# Fitting a minibinder to a LytTR-type domain protein

An exposed β-strand edge poses a mixed chemical problem. Its backbone offers hydrogen bonds in a fixed geometry, while the surrounding side chains may be greasy, polar or charged, and a binder must compensate for the water it strips from any polar group. The target here, an HTH LytTR-type domain-containing protein from Bacteroidales, presents such an edge beside a helix and several loops.

Target sequence: MDNILLFSTRDELTRIRLERVMYFEADANYTKVVFSNGVTATLLTSLVHLEKLIAGVLIEKNSIFVRIGKRYIINSAYLFQINVLRQRLVLSDLASPYTATLSVSKDALRKLKALYTTPVRRSAADVEGVQPRPDGEAVSQ

Starting minibinder, 70 residues: NEEEEITEELKEEFKENFYDMVGANPGKYSKEEIDELYAEKYGEFRERLPELVKLKKEARKRGIYFFFLL

A model of the two together, with the target as the first chain:
């Protein structure tokens, strides 16, 4: 299901299809939004506040958005590769040439990887991983 | 009464947005400065309120989630 958010400031109206968001990144008091095609937008709200808004939207569908530390909320539907050794998280649509490579601590990546190797049973607002990959063994790179 | 309900929702959104902004800048504002800023921003919000009610009402008809930001 395609969830559309509309954010209004005095000077801007920003329309976002959550399905096409690859990740959100904290940028001081703002949130940077990165879409699956590499387009970006800036929302004049904190990542913490945005997380609350998204949770309200996705109550019934279980959020596929996963909080990663203080810096990111990722869309797990685009999770392509977790590389703990190199401290990298790769997100890809595979239908688009754009690929996002995020720098993430080893601890955060180990936690994320573990979610895909164990059963998941809870809201993404409280958990860093939402959709385990069935062969989530693993990329051990 | 739908418009009245939307109006109350927007007022709550304003408070959430305002305190998110203040909380993102810890130690920047005294209590008196926060009160003054609130009054200023609320005045700006009130000028926009009829437009925001219209936008949120239209968004609801289309299944779109509308959020006000400062």

Every structure and binding outcome described here is computed rather than measured.

In the starting model, binder residues Y65, F67 and L69 pair through their backbones with target I4, L6 and S8. From the binder's helices, D20 hydrogen-bonds to target S46, and R48 to target S8 and T9. Each trial alters the baseline, meaning the best binder so far, and is compared with it.

## I to E at position 64

For the variant with I to E at position 64, predicted affinity rises. Binder I64, in the loop before the strand, rests against target I4 and L6. Glutamate gives up L6, still touches I4, and forms a salt bridge with target R15. Pairing with that positive charge appears to be worth more than the lost nonpolar contact. E64 enters the baseline.

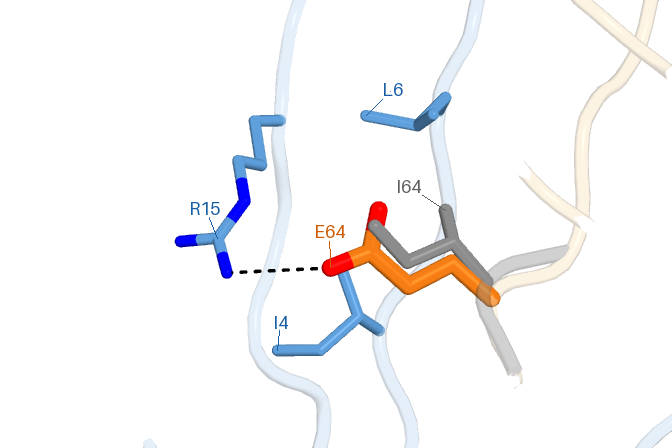
I to E at binder position 64, with the old side chain in gray, the new one in orange, and target I4, L6 and R15 in blue. The close-ups each come from a single predicted structure, whose polar contacts are dashed; the text counts only contacts that most of the models share.

## A to S at position 24 and Y to H at position 65

Together, A to S at position 24 and Y to H at position 65 are predicted to leave complex formation about unaffected. Serine meets target N29 as alanine does. Histidine preserves the strand pairing and the contact with target V57, and adds target L5. Meanwhile, binder N25 loses its hydrogen bond to target N29, and binder F67 leaves target L5. Another aromatic ring seems tolerable at 65, at least in this pairing. Neither substitution is kept.

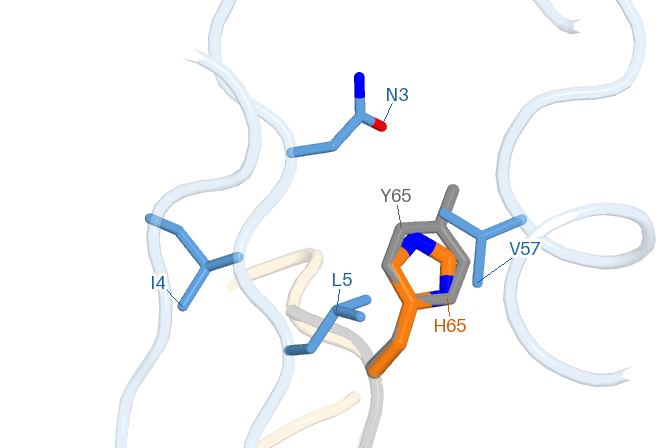
Y to H at binder position 65, near target N3, I4, L5 and V57.

## E to Y at position 16 and F to Y at position 67

With E to Y at position 16 and F to Y at position 67, the binder is expected to stick less tightly. Position 16 trades a salt bridge with target K52 for contact with target H49. The ring at 67 stays against target L5, F7 and L53 but loses V57, and binder D20 loses its contacts with target T45 and H49. Either the missing charge pair or a hydroxyl in nonpolar surroundings could be responsible. The baseline stands.

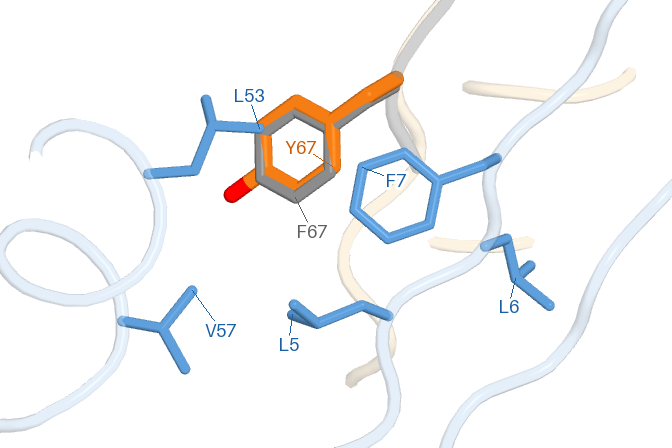
F to Y at binder position 67, among target L5, L6, F7, L53 and V57.

## D to S at position 20 and E to I at position 64

The computed verdict on D to S at position 20 with E to I at position 64 is strongly destabilizing for binding. In the baseline, binder D20 hydrogen-bonds to target T45 and S46, and binder E64 pairs with target R15. The variant cannot be placed reliably on the target, so its contacts are unknown, but removing both carboxylates plausibly removes two anchors. It is discarded.

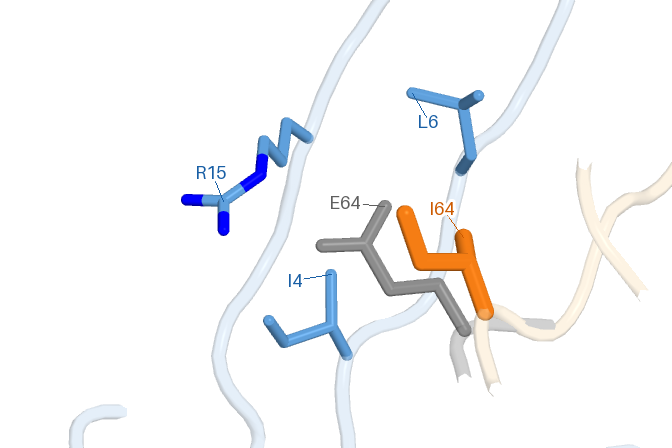
E to I at binder position 64, with target I4, L6 and R15.

## Y to V at position 65

The variant with Y to V at position 65 shows a predicted loss in affinity. Valine keeps the backbone pairing and the contact with target V57, and adds target L5, so local contacts do not explain the result. Farther away, binder D20 loses hydrogen bonds to target T45 and the S46 backbone, and binder F67 leaves target V57. The short, branched side chain may change how the binder sits. Y65 stays.

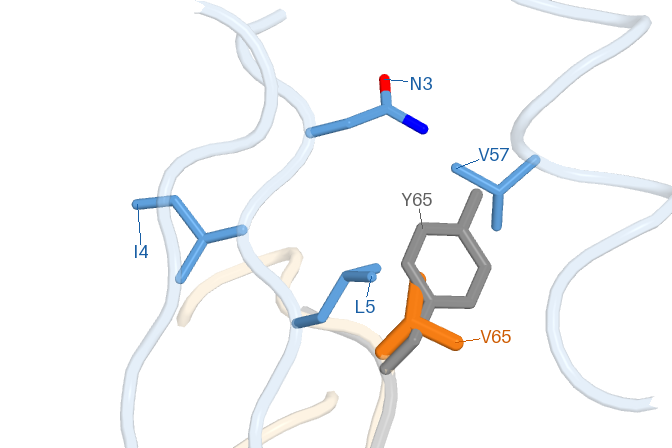
Y to V at binder position 65, beside target N3, I4, L5 and V57.

## R to E at position 48 and F to I at position 66

With R to E at position 48 and F to I at position 66, modelled affinity falls. Binder R48 hydrogen-bonds to target S8 and the T9 backbone, whereas glutamate only grazes target R10, despite their opposite charges. Isoleucine at 66 retains target L6 but loses S8. New contacts from binder E16 to target H49 and binder F68 to target S8 apparently do not compensate. Either substitution could carry the cost, and both are dropped.

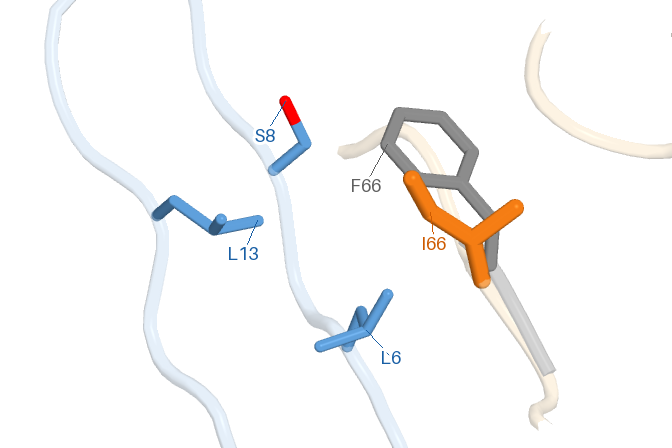
F to I at binder position 66, near target L6, S8 and L13.

## E to F at position 64 and L to H at position 69

Combining E to F at position 64 with L to H at position 69 is predicted to strongly disfavor complex formation. The first removes the charge that pairs with target R15. The second puts a polar ring where leucine lies against target F7 and T45. Both are plausible liabilities, but the variant yields no dependable bound arrangement to inspect. The baseline is unchanged.

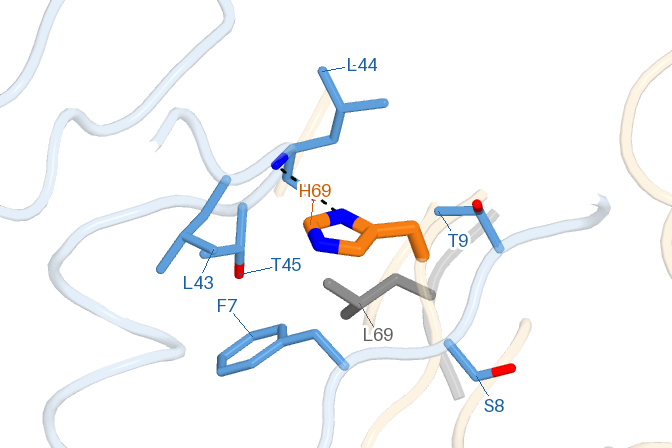
L to H at binder position 69, with target F7, S8, T9, L43, L44 and T45.

## D to L at position 20

Put simply, D to L at position 20 makes the binder stick less tightly in the prediction. Leucine still lies against target H49, but its hydrocarbon side chain cannot replace aspartate's hydrogen bonds to target T45 and S46. Binder A24 also leaves target N29, while binder L69 gains target T9. This single substitution suggests that the target loop rewards hydrogen-bond acceptors over nonpolar bulk. D20 stays.

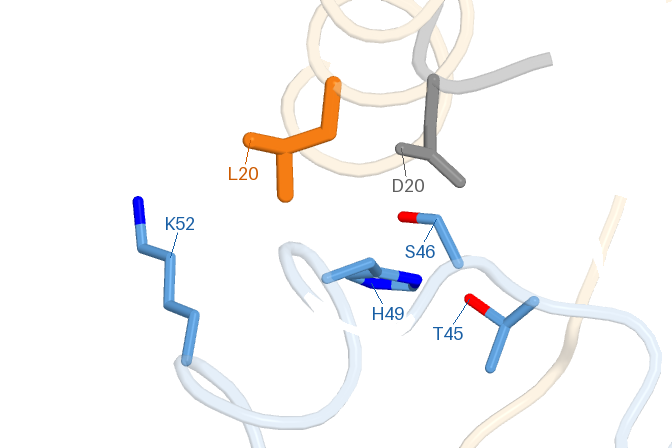
D to L at binder position 20, near target T45, S46, H49 and K52.

## E to S at position 64

The change from E to S at position 64 is computed to destabilize binding. Serine maintains contact with target I4 but, being short and neutral, forms no salt bridge with target R15. Other contacts shift in both directions: binder Y65 gains target K61, for example, while binder D20 loses part of its hydrogen bonding. Polarity alone appears to be no replacement for charge, and E64 is retained.

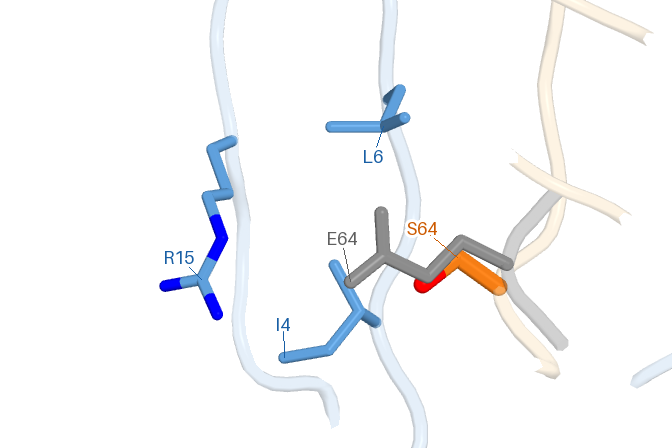
E to S at binder position 64, beside target I4, L6 and R15.

## D to T at position 20 and Y to M at position 65

Pairing D to T at position 20 with Y to M at position 65 gives a modelled loss in affinity. Threonine touches target H49 and K52 without reproducing the hydrogen bonds to T45 and S46. Methionine keeps the strand pairing and contacts target L5 and V57, although binder F67 loses V57. The missing bonds echo the leucine result at 20, but methionine may contribute too. Neither is adopted.

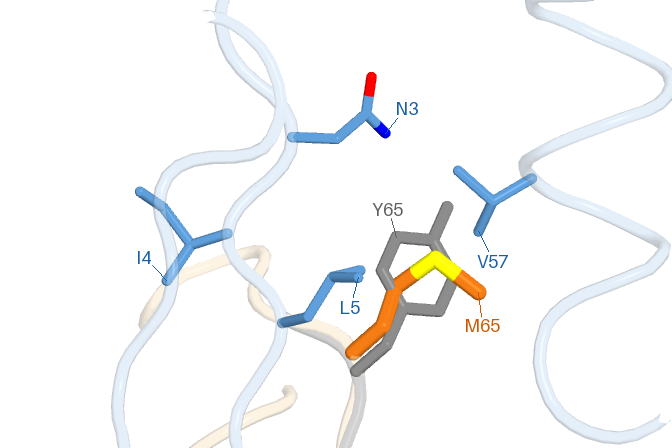
Y to M at binder position 65, with target N3, I4, L5 and V57.

## N to Y at position 25 and F to Y at position 68

For the variant with N to Y at position 25 and F to Y at position 68, predicted affinity falls. Tyrosine at 25 keeps a hydrogen bond to target N29 and also leans against it, while either ring at 68 only brushes target S8. These contacts offer no explanation for the decline. The baseline stands.

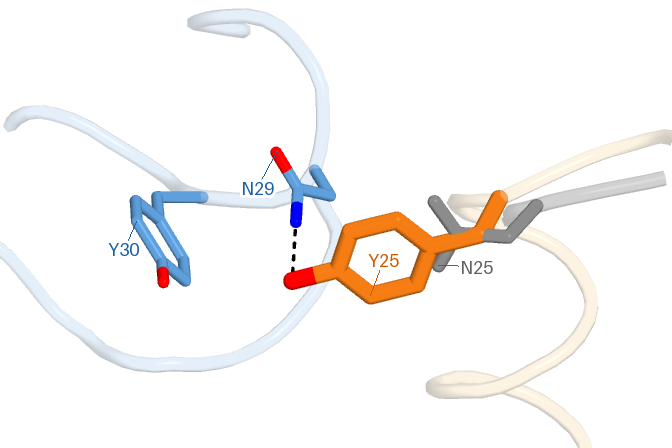
N to Y at binder position 25, near target N29 and Y30.

## N to S at position 17 and R to Y at position 48

Together, N to S at position 17 and R to Y at position 48 are predicted to strongly favor complex formation. Position 17 gives up its hydrogen bond to target H49 and now scarcely reaches it. Position 48 exchanges hydrogen bonds to target S8 and T9 for packing against target R10. Elsewhere, binder Y65 gains packing and a hydrogen bond with target K61, binder F67 swaps target L5 for I54, and binder N25 loses its bond to target N29.

An aromatic ring can lie favorably along arginine, and replacing binder R48 may also relieve repulsion from target R10. Neither substitution is tested alone, however, so the credit belongs to the pair. S17 and Y48 join E64 in the baseline.

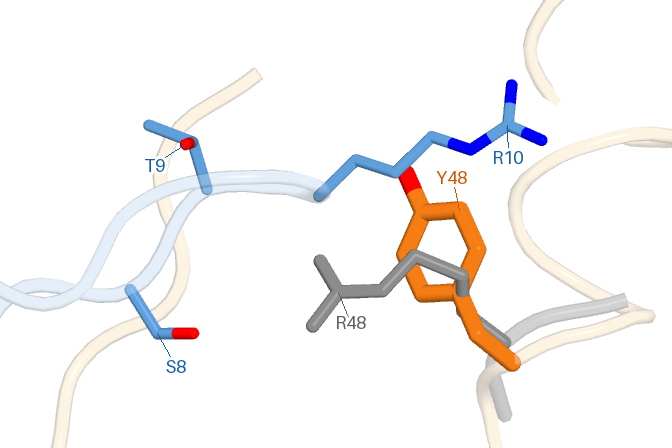
R to Y at binder position 48, beside target S8, T9 and R10.

## E to L at position 64 and Y to S at position 65

With E to L at position 64 and Y to S at position 65, the binder is expected to stick far less tightly. Leucine touches target I4 and L6 but forfeits the salt bridge to R15. Serine preserves the backbone hydrogen bonds while losing tyrosine's contacts with target L5, V57 and K61. Strand pairing seems unable to make up for these combined side-chain losses. Both substitutions are dropped.

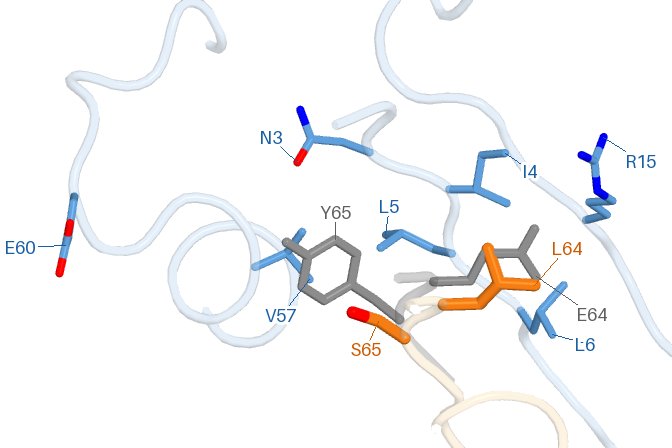
E to L at binder position 64 and Y to S at position 65, with target N3, I4, L5, L6, R15, V57 and E60.

## D to S at position 20 and F to L at position 68

The computed effect of D to S at position 20 with F to L at position 68 is a large destabilization of binding. Serine touches target H49 but makes none of aspartate's hydrogen bonds to T45 and S46. Leucine at 68 loses target T9 and only skims S8, and binder Y65 loses its hydrogen bond to target K61. The result fits an anchoring role for binder D20, though position 68 may share the cost. The baseline is kept.

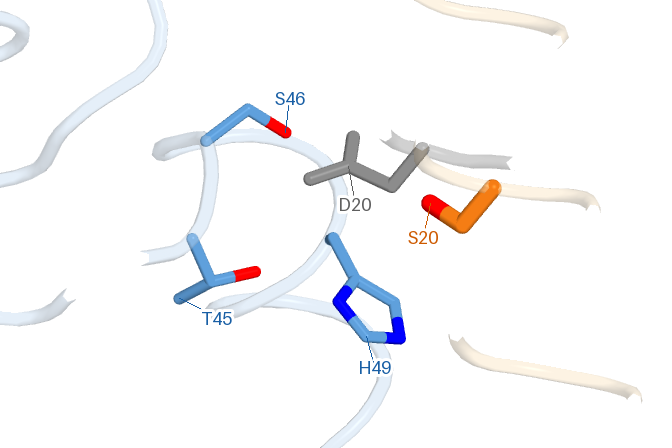
D to S at binder position 20, near target T45, S46 and H49.

## R to G at position 62 and E to R at position 64

The variant with R to G at position 62 and E to R at position 64 shows a large predicted loss in affinity. In the baseline, binder R62 hardly reaches target L6, while binder E64 pairs with target R15. The variant's placement is too uncertain to assign contacts. Arginine at 64 could repel target R15, and glycine could loosen the binder's second helix. Neither is carried forward.

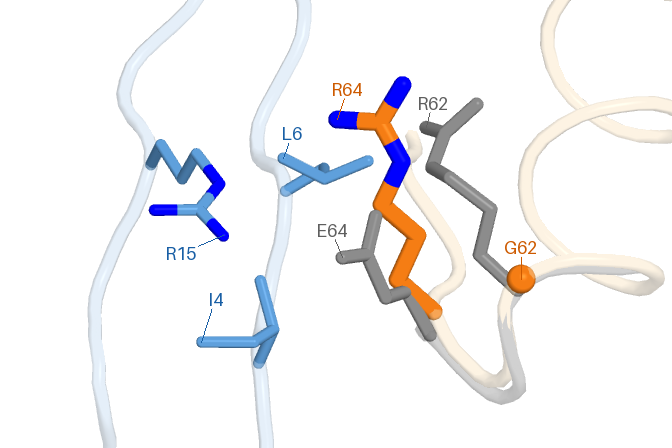
R to G at binder position 62 and E to R at position 64, laid onto the baseline's pose beside target I4, L6 and R15.

## F to E at position 67

With F to E at position 67, modelled affinity falls sharply. Phenylalanine sits among target F7, L53, I54 and V57. Glutamate keeps the backbone pairing and contact with target F7, but leaves the other three and hydrogen-bonds to target H49. Binder D20 also loses its hydrogen bonds to target T45 and S46. A carboxylate is costly to bury in a hydrophobic patch, and here it seems to disturb the neighboring polar site as well. Binder F67 stays.

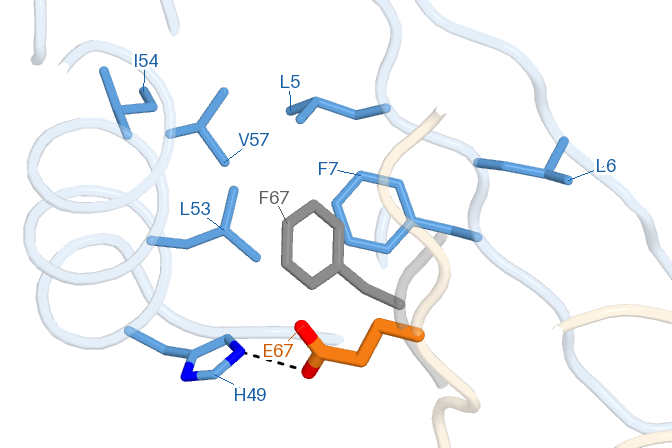
F to E at binder position 67, among target L5, L6, F7, H49, L53, I54 and V57.

## E to F at position 64

On its own, E to F at position 64 is predicted to disfavor complex formation. The ring covers target I4 and L6, as the original isoleucine does, but the salt bridge to target R15 disappears. Binder Y65 also loses target K61, and binder F67 loses target I54. Added nonpolar contact again appears a poor trade for the charge pair, so E64 remains.

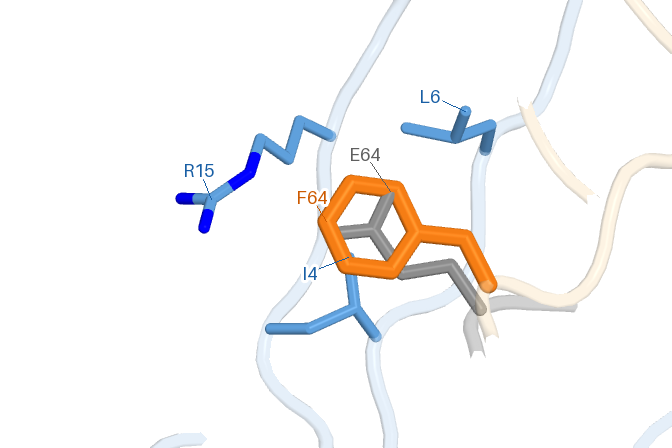
E to F at binder position 64, with target I4, L6 and R15.

## The resulting design and what the target wants

The best design carries N to S at position 17, R to Y at position 48 and I to E at position 64. It is predicted to bind far better than the starting design, and its interface is modelled with confidence.

Final sequence: NEEEEITEELKEEFKESFYDMVGANPGKYSKEEIDELYAEKYGEFREYLPELVKLKKEARKRGEYFFFLL

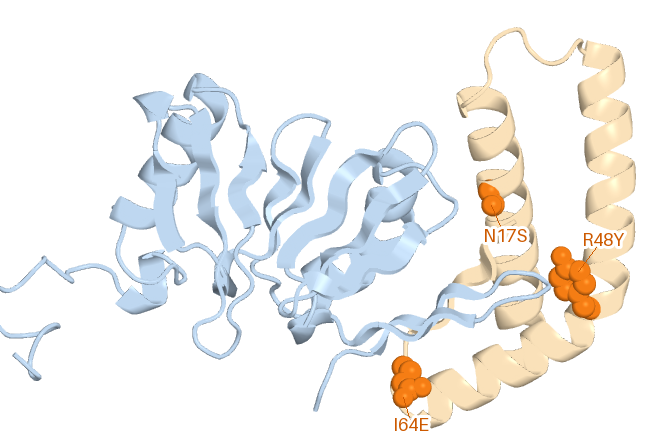
The whole final complex, with the target in pale blue, the binder in pale orange, and the side chains that differ from the start as orange spheres.

The predictions favor a binder strand that pairs with target I4, L6 and S8 and covers the adjacent nonpolar surface. Binder position 67 is best served by phenylalanine, set against target F7, L53, I54 and V57. Position 65 appears to prefer an aromatic ring, with tyrosine also able to reach target K61. Binder F66, F68 and L69 complete the packing, although none is varied alone.

Around that strand, the predictions favor two binder carboxylates: D20 for hydrogen bonds to target T45 and S46, and E64 for a salt bridge to target R15. They also favor serine at 17 together with tyrosine at 48, whose ring lies against target R10.

The choices to avoid, by the same predictions, are a negative charge at 67, a small nonaromatic side chain at 65, and the loss of either carboxylate, even in exchange for a polar or larger hydrophobic residue.